The target is a protein adenylyltransferase from Archaea, or possibly one domain of it. The site in question combines strands, helices and a short stretch of loop, and the binder set against it is a nanobody of 123 residues. Every structure and binding effect described here is inferred by computation, not observed in an experiment.

Target sequence: MNKRKIAEKFSKSLDYPGIERVILFGSVARREDKEDSDIDLLIISANKIEAKNEVMRKVTDVLLETGIYVSAKVISPDEFERLQNTHFISQVKKEGVPIG

Starting nanobody: QVQLQESGGGLVQAGGSLRLSCTASGRGFSIYDVGWFRQAPGKDREFVAAIDFAGRIMDNAGSVKGRFTISRDNAKNTVYLQMNSLKPEDTAVYYCAASLKVGAIYAGTNLYWGQGTQVTVSS

Predicted complex (target, then binder):
Amino acid sequence: MNKRKIAEKFSKSLDYPGIERVILFGSVARREDKEDSDIDLLIISANKIEAKNEVMRKVTDVLLETGIYVSAKVISPDEFERLQNTHFISQVKKEGVPIG
Amino acid sequence: QVQLQESGGGLVQAGGSLRLSCTASGRGFSIYDVGWFRQAPGKDREFVAAIDFAGRIMDNAGSVKGRFTISRDNAKNTVYLQMNSLKPEDTAVYYCAASLKVGAIYAGTNLYWGQGTQVTVSS
Repeated sequence: MNKRKIAEKFSKSLDYPGIERVILFGSVARREDKEDSDIDLLIISANKIEAKNEVMRKVTDVLLETGIYVSAKVISPDEFERLQNTHFISQVKKEGVPIG
Repeated sequence: QVQLQESGGGLVQAGGSLRLSCTASGRGFSIYDVGWFRQAPGKDREFVAAIDFAGRIMDNAGSVKGRFTISRDNAKNTVYLQMNSLKPEDTAVYYCAASLKVGAIYAGTNLYWGQGTQVTVSS
């Protein structure tokens, strides 16, 4: 089972138009994932509450369908810009793959 | 949505250098991929260079490889095109463009465009 393709399908399934970018990071992005690895996503939306609701629904769907956990973090564009020098965002910028 | 304005164009002698700037209005520019394009008189608009949201250089057109360098400064909401060793063939209107869509810069579709800045290289 290809976790990169599962992450891309997850991203396409998000129906909320307020989601602005979806960035894959972590072991799947580095091509170091194992069968039990989570799919790590950073999701950017100015409307965090609505985005989190849609994301949580789709995380549940993927878990039930595949047994794979999508670990999704939702931040705003302003948070991304403000926090871009933190260890977390710097690592996402270094290894992250935009998938939506 | 993002609004872009180019600056830094002008007249320069062959062999010279110019630095173009693409400045965005509003917030959130740091999440955009940005590209430079150019259009010479009577020709189609062509891709020049692109930089992604993370500051990674996405591609360079073969005709400008080694001579043009793209960079970004998110604190200033600005993307630069440093153009060195300019040739008369580089004469064109230069446009910046931005997108949130994967692959859109290279495909030339679904882009937010600036108004363009003229670069003229005399021999």

Residues are numbered sequentially along each chain, without an antibody numbering scheme. The target's strands contribute Glu20, Arg21, Ile23, Ile44 and the terminal run of Pro98, Ile99 and Gly100. Its helices bring Pro77, Phe80, Glu81 and Lys93 through Glu95, and Gly96 lies in a loop.

The starting nanobody uses all three of its binding loops, the CDRs. Its Ile31, Asp33 and Leu100 gather around the target's Arg21, while its Phe53, Ala54, Arg56 and Val102 meet the target's final stretch. The binder's Arg27 also forms a salt bridge with target Asp78, and its framework Asn74 hydrogen-bonds to target Gln84. Each candidate makes its replacements in the binder and is compared with the running best, initially this design.

Asp33→Tyr, in CDR1, is predicted to weaken binding greatly. The aspartate forms a salt bridge with the target's Arg21, and with tyrosine in its place the nanobody has no reliable docking position. A bulky, neutral ring cannot pair charges with arginine, which is the likely problem. The starting design stays.

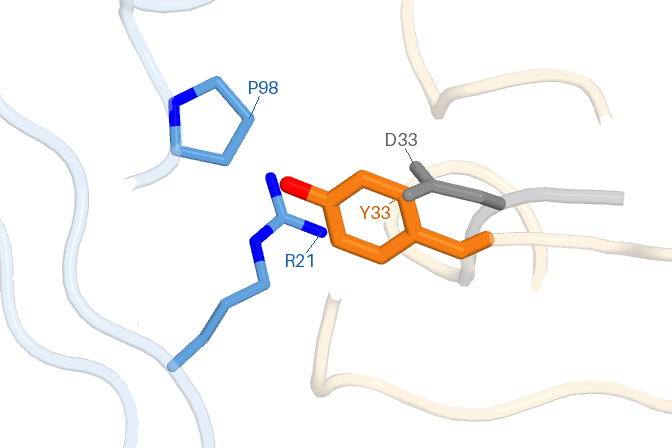
Asp33→Tyr near target Arg21 and Pro98, with the old side chain in gray, the new one in orange and target residues in blue. The close-ups each come from a single predicted structure, whose polar contacts are dashed; only those that persist from model to model count as bonds in the text.

Arg56→Tyr, in CDR2, would make binding much weaker on this prediction. Arginine hydrogen-bonds to the backbone of the target's Gly96, whereas the tyrosine variant cannot be placed with confidence. A long, flexible hydrogen-bond donor may reach that backbone in a way that a stiff ring cannot.

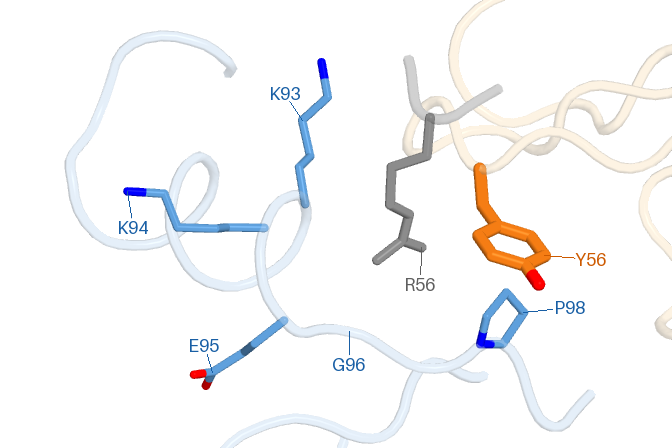
Arg56→Tyr beside target Lys93, Lys94, Glu95, Gly96 and Pro98.

With Val102→Asn, in CDR3, the binder is likely looser than the running best. Valine rests against the target's Pro98 and Ile99. Asparagine still touches Pro98 and adds a hydrogen bond to its backbone, but lets go of Ile99. The new polar bond apparently does not repay the lost hydrophobic contact.

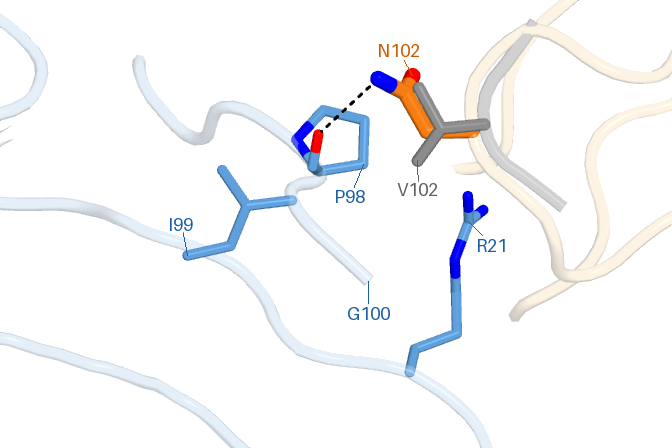
Val102→Asn with target Pro98, Ile99 and Gly100.

The Val102→Phe variant is dropped, as it is expected to bind the target worse. The ring lies against the target's Pro98 and Gly100 but again misses Ile99. Elsewhere, the binder's Gly28 and Phe29 gain backbone hydrogen bonds to target Glu81, and even these do not rescue it. Being hydrophobic seems insufficient at position 102 without the shape to match.

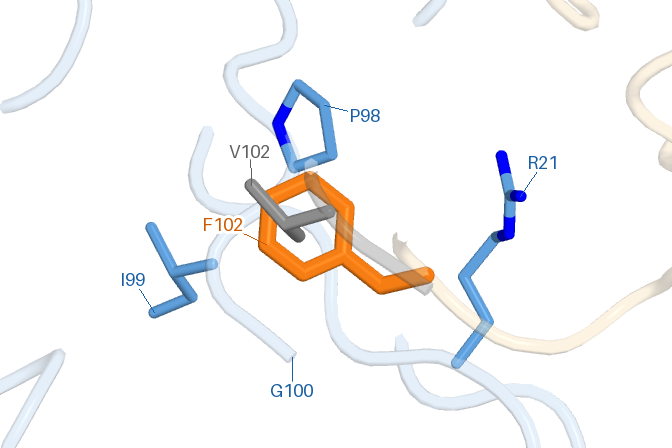
Val102→Phe with target Pro98, Ile99 and Gly100.

For Asp33→Glu + Leu100→Tyr, the computed strength of binding shrinks sharply. Both original residues engage the target's Arg21: aspartate by charge, and the CDR3 leucine through packing and a backbone hydrogen bond. The variant has no dependable bound arrangement. Glutamate keeps the charge but reaches further, and tyrosine adds bulk, so either could disturb the fit. The blame cannot be divided between them.

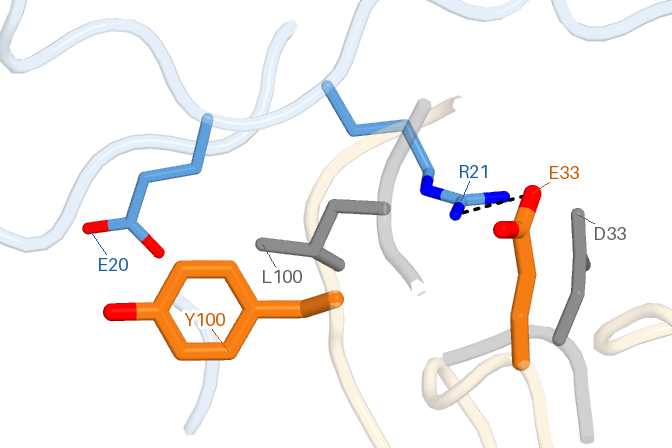
Asp33→Glu + Leu100→Tyr near target Glu20 and Arg21.

Asp33→Arg + Phe53→Arg sends predicted affinity far down, and no convincing complex emerges. The first replacement puts a positive charge where the target's Arg21 had a negative partner. The second puts one where a CDR2 ring nestled among the target's Ile23, Phe80 and Pro98. Both look chemically unfavorable, though this candidate isolates neither.

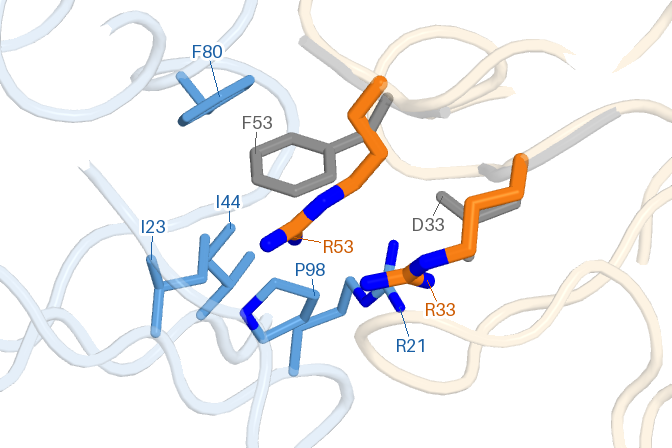
Asp33→Arg + Phe53→Arg, laid onto the earlier pose, with target Arg21, Ile23, Ile44, Phe80 and Pro98.

Leu100→Arg greatly weakens modelled binding. The backbone hydrogen bond to the target's Arg21 survives, and the new side chain lies along target Glu20 and forms a salt bridge with it. However, leucine's packing against Arg21 is gone, and the binder's Ile31 loses touch with target Pro77. The new charge pair seems to be worth less than the close fit it displaces.

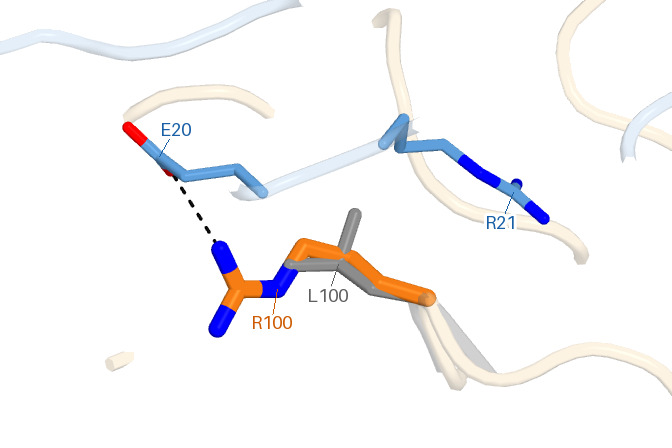
Leu100→Arg beside target Glu20 and Arg21.

Ser30→Lys, in CDR1, would make binding much weaker by this calculation. Serine only grazes the target's Phe80 and Glu81, and a lysine might seem a natural partner for that glutamate. Yet the variant finds no settled position on the target. The slight original contacts do not explain so large a loss, though a long, charged side chain may be hard to accommodate here.

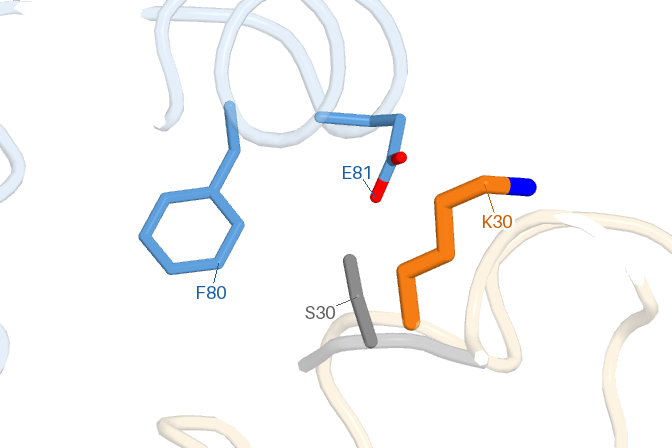
Ser30→Lys near target Phe80 and Glu81.

Ile31→Asp likely leaves the binder looser than the running best. This CDR1 isoleucine sits among the target's Arg21, Ile44, Pro77 and Phe80, and makes a backbone hydrogen bond to Arg21. With aspartate, the nanobody docks differently and residue 31 merely brushes target Lys52. A charged group is presumably a poor match for the largely hydrophobic original niche.

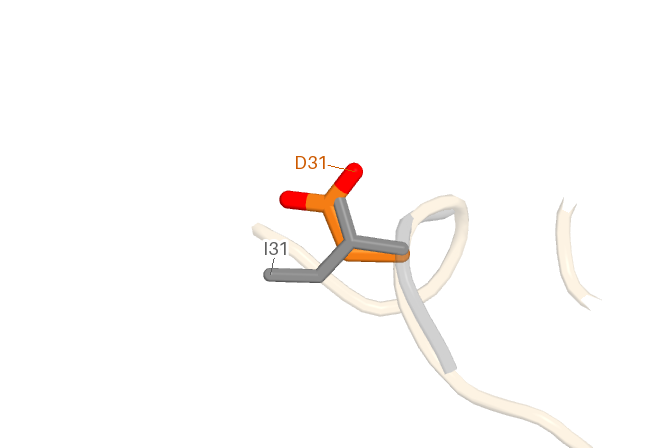
Ile31→Asp, with the old binder laid onto the new pose and no target residue close enough to draw.

Tyr32→Gln is discarded, being predicted to bind far worse. The CDR1 tyrosine has only a glancing contact with the target's Arg21, yet the glutamine variant yields no trustworthy pose. Contacts alone do not account for this. The ring may help shape the loop that presents the binder's Ile31 and Asp33 on either side.

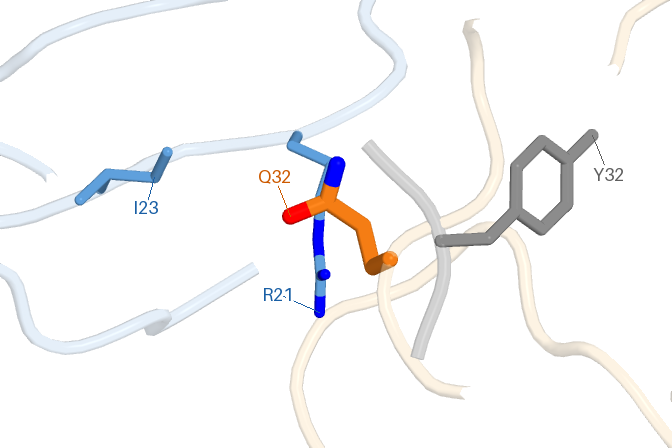
Tyr32→Gln, laid onto the earlier pose, near target Arg21 and Ile23.

For Ile31→Arg, the expected strength of binding falls steeply. Isoleucine's fit against the target's Arg21, Ile44, Pro77 and Phe80 gives way to a complex too uncertain to interpret. Both a negative and a positive residue have now fared poorly here, which suggests that the position needs nonpolar packing.

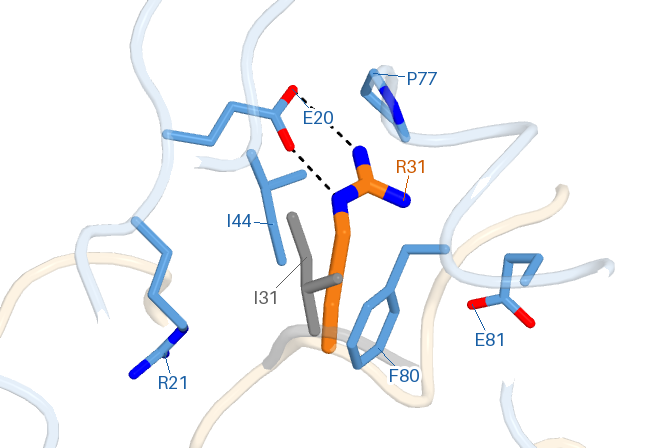
Ile31→Arg among target Glu20, Arg21, Ile44, Pro77, Phe80 and Glu81.

Leu100→His brings predicted affinity down. Histidine keeps the backbone hydrogen bond to the target's Arg21, leans on Glu20 and hydrogen-bonds to that residue's backbone. The binder's Phe53 also gains contact with target Arg21, and its Val102 with target Gly100. But like arginine, histidine gives up leucine's own packing against Arg21, and that shared loss may matter more than the additions. The starting design is still the running best.

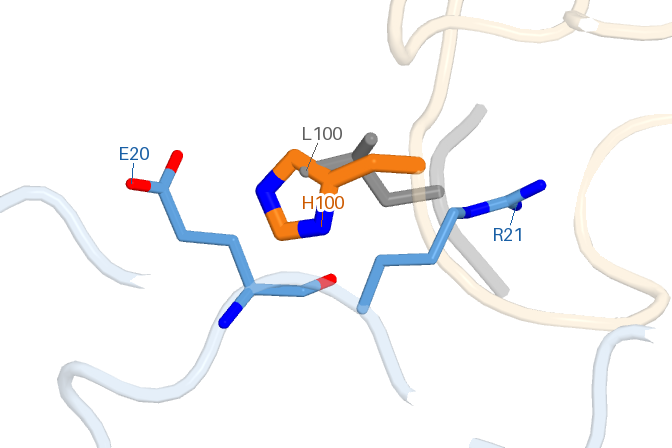
Leu100→His beside target Glu20 and Arg21.

Ser30→Asn improves predicted binding. Where serine only skimmed the target's Phe80 and Glu81, asparagine makes a hydrogen bond to the backbone of Pro77. Its short, neutral amide plausibly has enough reach for that bond without the length or charge of lysine. Asn30 is carried forward in the new running best.

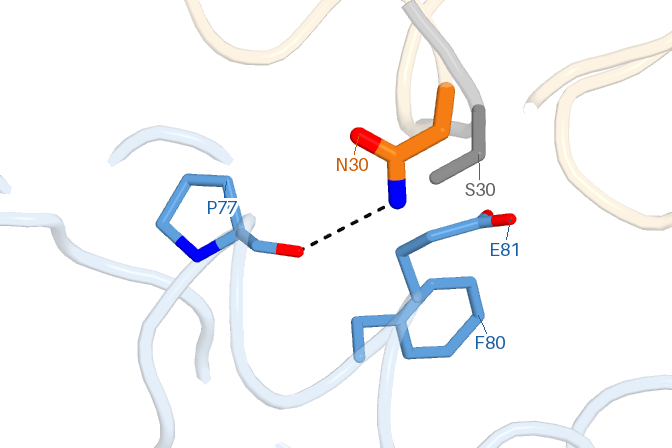
Ser30→Asn with target Pro77, Phe80 and Glu81.

Val102→Pro would make binding stronger on this prediction. Proline keeps valine's contacts with the target's Pro98 and Ile99 and extends them to Gly100. Unlike asparagine and phenylalanine, its compact ring covers this whole stretch of strand, and it may also stiffen CDR3 in a useful shape. Pro102 joins Asn30 in the running best.

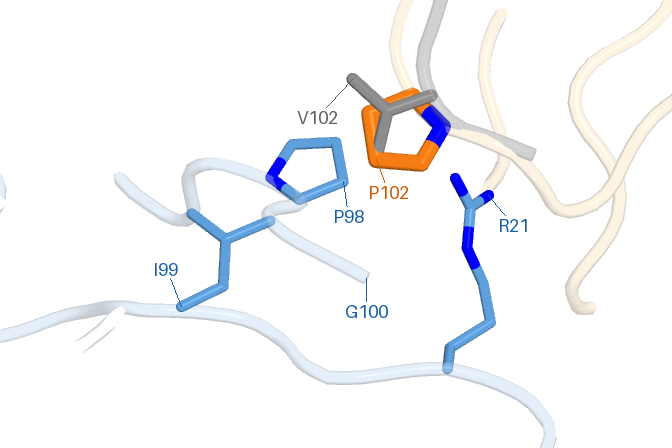
Val102→Pro against target Pro98, Ile99 and Gly100.

With Phe53→Gln, the binder is likely far looser than the running best. Phenylalanine fills the space among the target's Ile23, Phe80 and Pro98, and without it the docking becomes uncertain. This time position 53 changes alone, so the loss belongs to it. A flexible, polar side chain is probably a poor substitute for a ring on this hydrophobic patch.

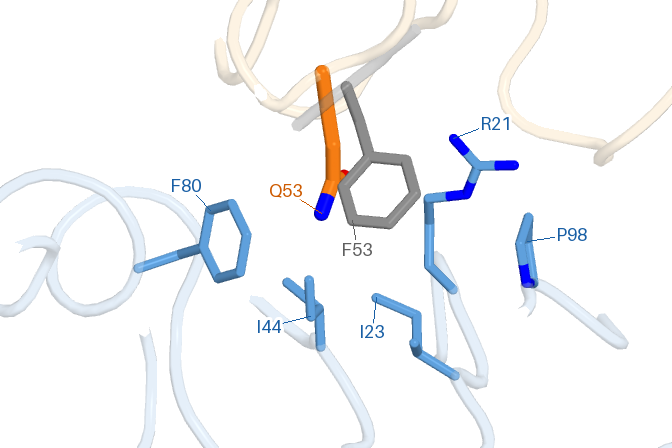
Phe53→Gln, laid onto the earlier pose, with target Arg21, Ile23, Ile44, Phe80 and Pro98.

Thr109→Glu, in CDR3, brings no appreciable gain or loss in computed binding. Neither side chain stays in contact with the target, so the added negative charge presumably has little to act on. The running best keeps its threonine.

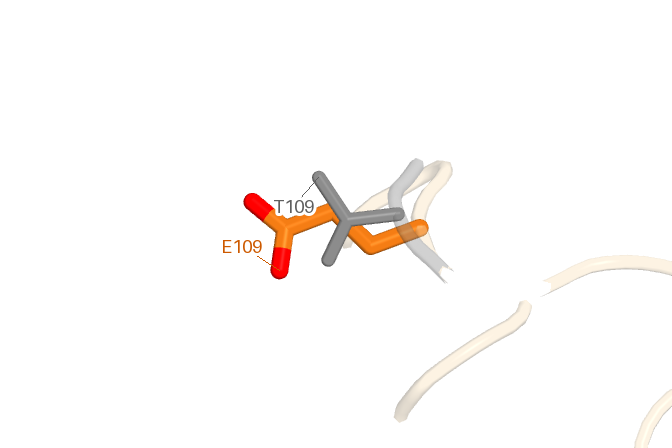
Thr109→Glu, with no target residue close enough to draw.

For Ile57→Thr + Tyr106→Arg, the modelled strength of binding grows. Position 57 is in CDR2 and position 106 in CDR3, and neither makes lasting contact with the target before or after, so the contacts leave the gain unexplained. An indirect effect on loop shape is possible. Neither replacement can be credited alone, and both are carried forward.

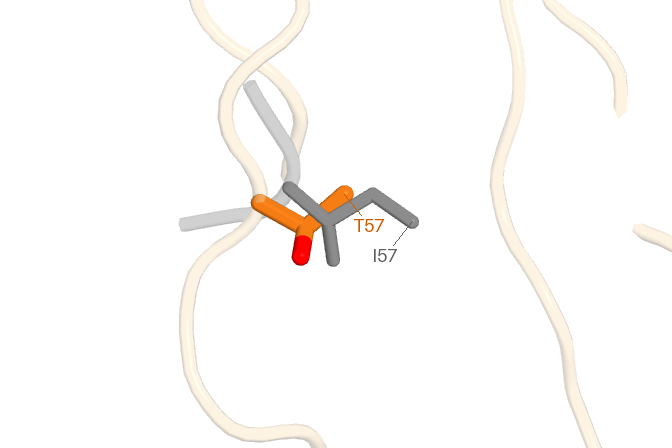
The Ile57→Thr replacement, with no target residue close enough to draw.

Pro102→Leu sends predicted affinity sharply down. Leucine retains contact with the target's Pro98 but loses both Ile99 and Gly100, and the loop no longer has proline's constraint. Every residue at position 102 that misses Ile99 has fared worse than the one it replaced, which points to a preference for a compact, nonpolar shape. Proline stays.

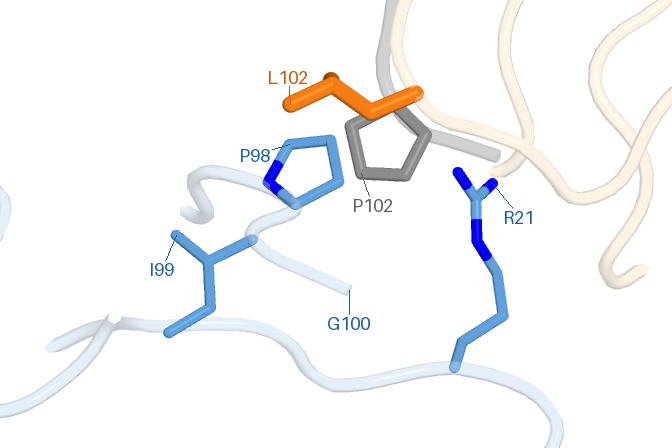
Pro102→Leu with target Pro98, Ile99 and Gly100.

The best design overall carries Ser30→Asn + Ile57→Thr + Val102→Pro + Tyr106→Arg. It is predicted to bind far better than the starting nanobody, and its interface is modelled with confidence. The binder's Ile31 now also touches target Glu20, while the starting contacts of binder Arg27 and Asn74 no longer feature.

Final nanobody: QVQLQESGGGLVQAGGSLRLSCTASGRGFNIYDVGWFRQAPGKDREFVAAIDFAGRTMDNAGSVKGRFTISRDNAKNTVYLQMNSLKPEDTAVYYCAASLKPGAIRAGTNLYWGQGTQVTVSS

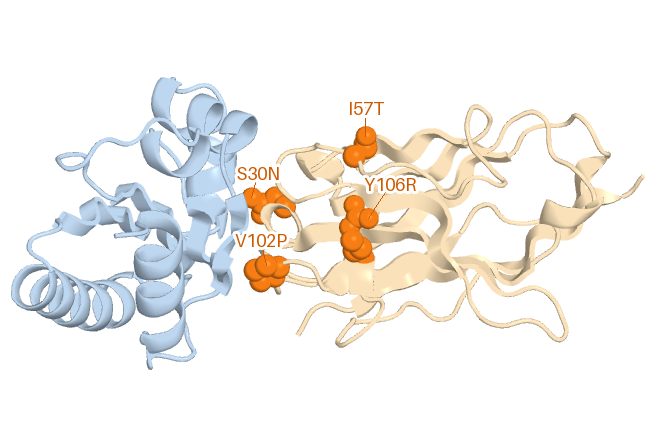
The whole final complex, with the target in pale blue, the binder in pale orange and the side chains that differ from the start as orange spheres.

The predictions favor a binder that surrounds the target's Arg21, with aspartate at position 33 for the salt bridge and aliphatic side chains, Ile31 and Leu100, packed alongside and bonded to it through the backbone. Ile31 also covers the target's Ile44, Pro77 and Phe80, and the ring of binder Phe53 fills the neighboring patch of Ile23, Phe80 and Pro98. Position 102 does best with a compact residue that reaches target Ile99, proline above all.

Around this core, the favored polar contacts go to the target's backbone, from binder Asn30 to Pro77 and from binder Arg56 to Gly96. Ala54 rests on target Lys93 but was never varied. Tyr32 is worth keeping, as is the pair of Thr57 and Arg106, although direct contacts explain neither preference.

The predictions argue against charge at binder position 31, lysine at 30, tyrosine at 33 or 56, glutamine at 32 or 53, and larger or polar residues at 102. They also argue against trading Leu100's packing for polar bonds to target Glu20. On this surface, a new hydrogen bond or salt bridge is favored only when the existing hydrophobic fit survives.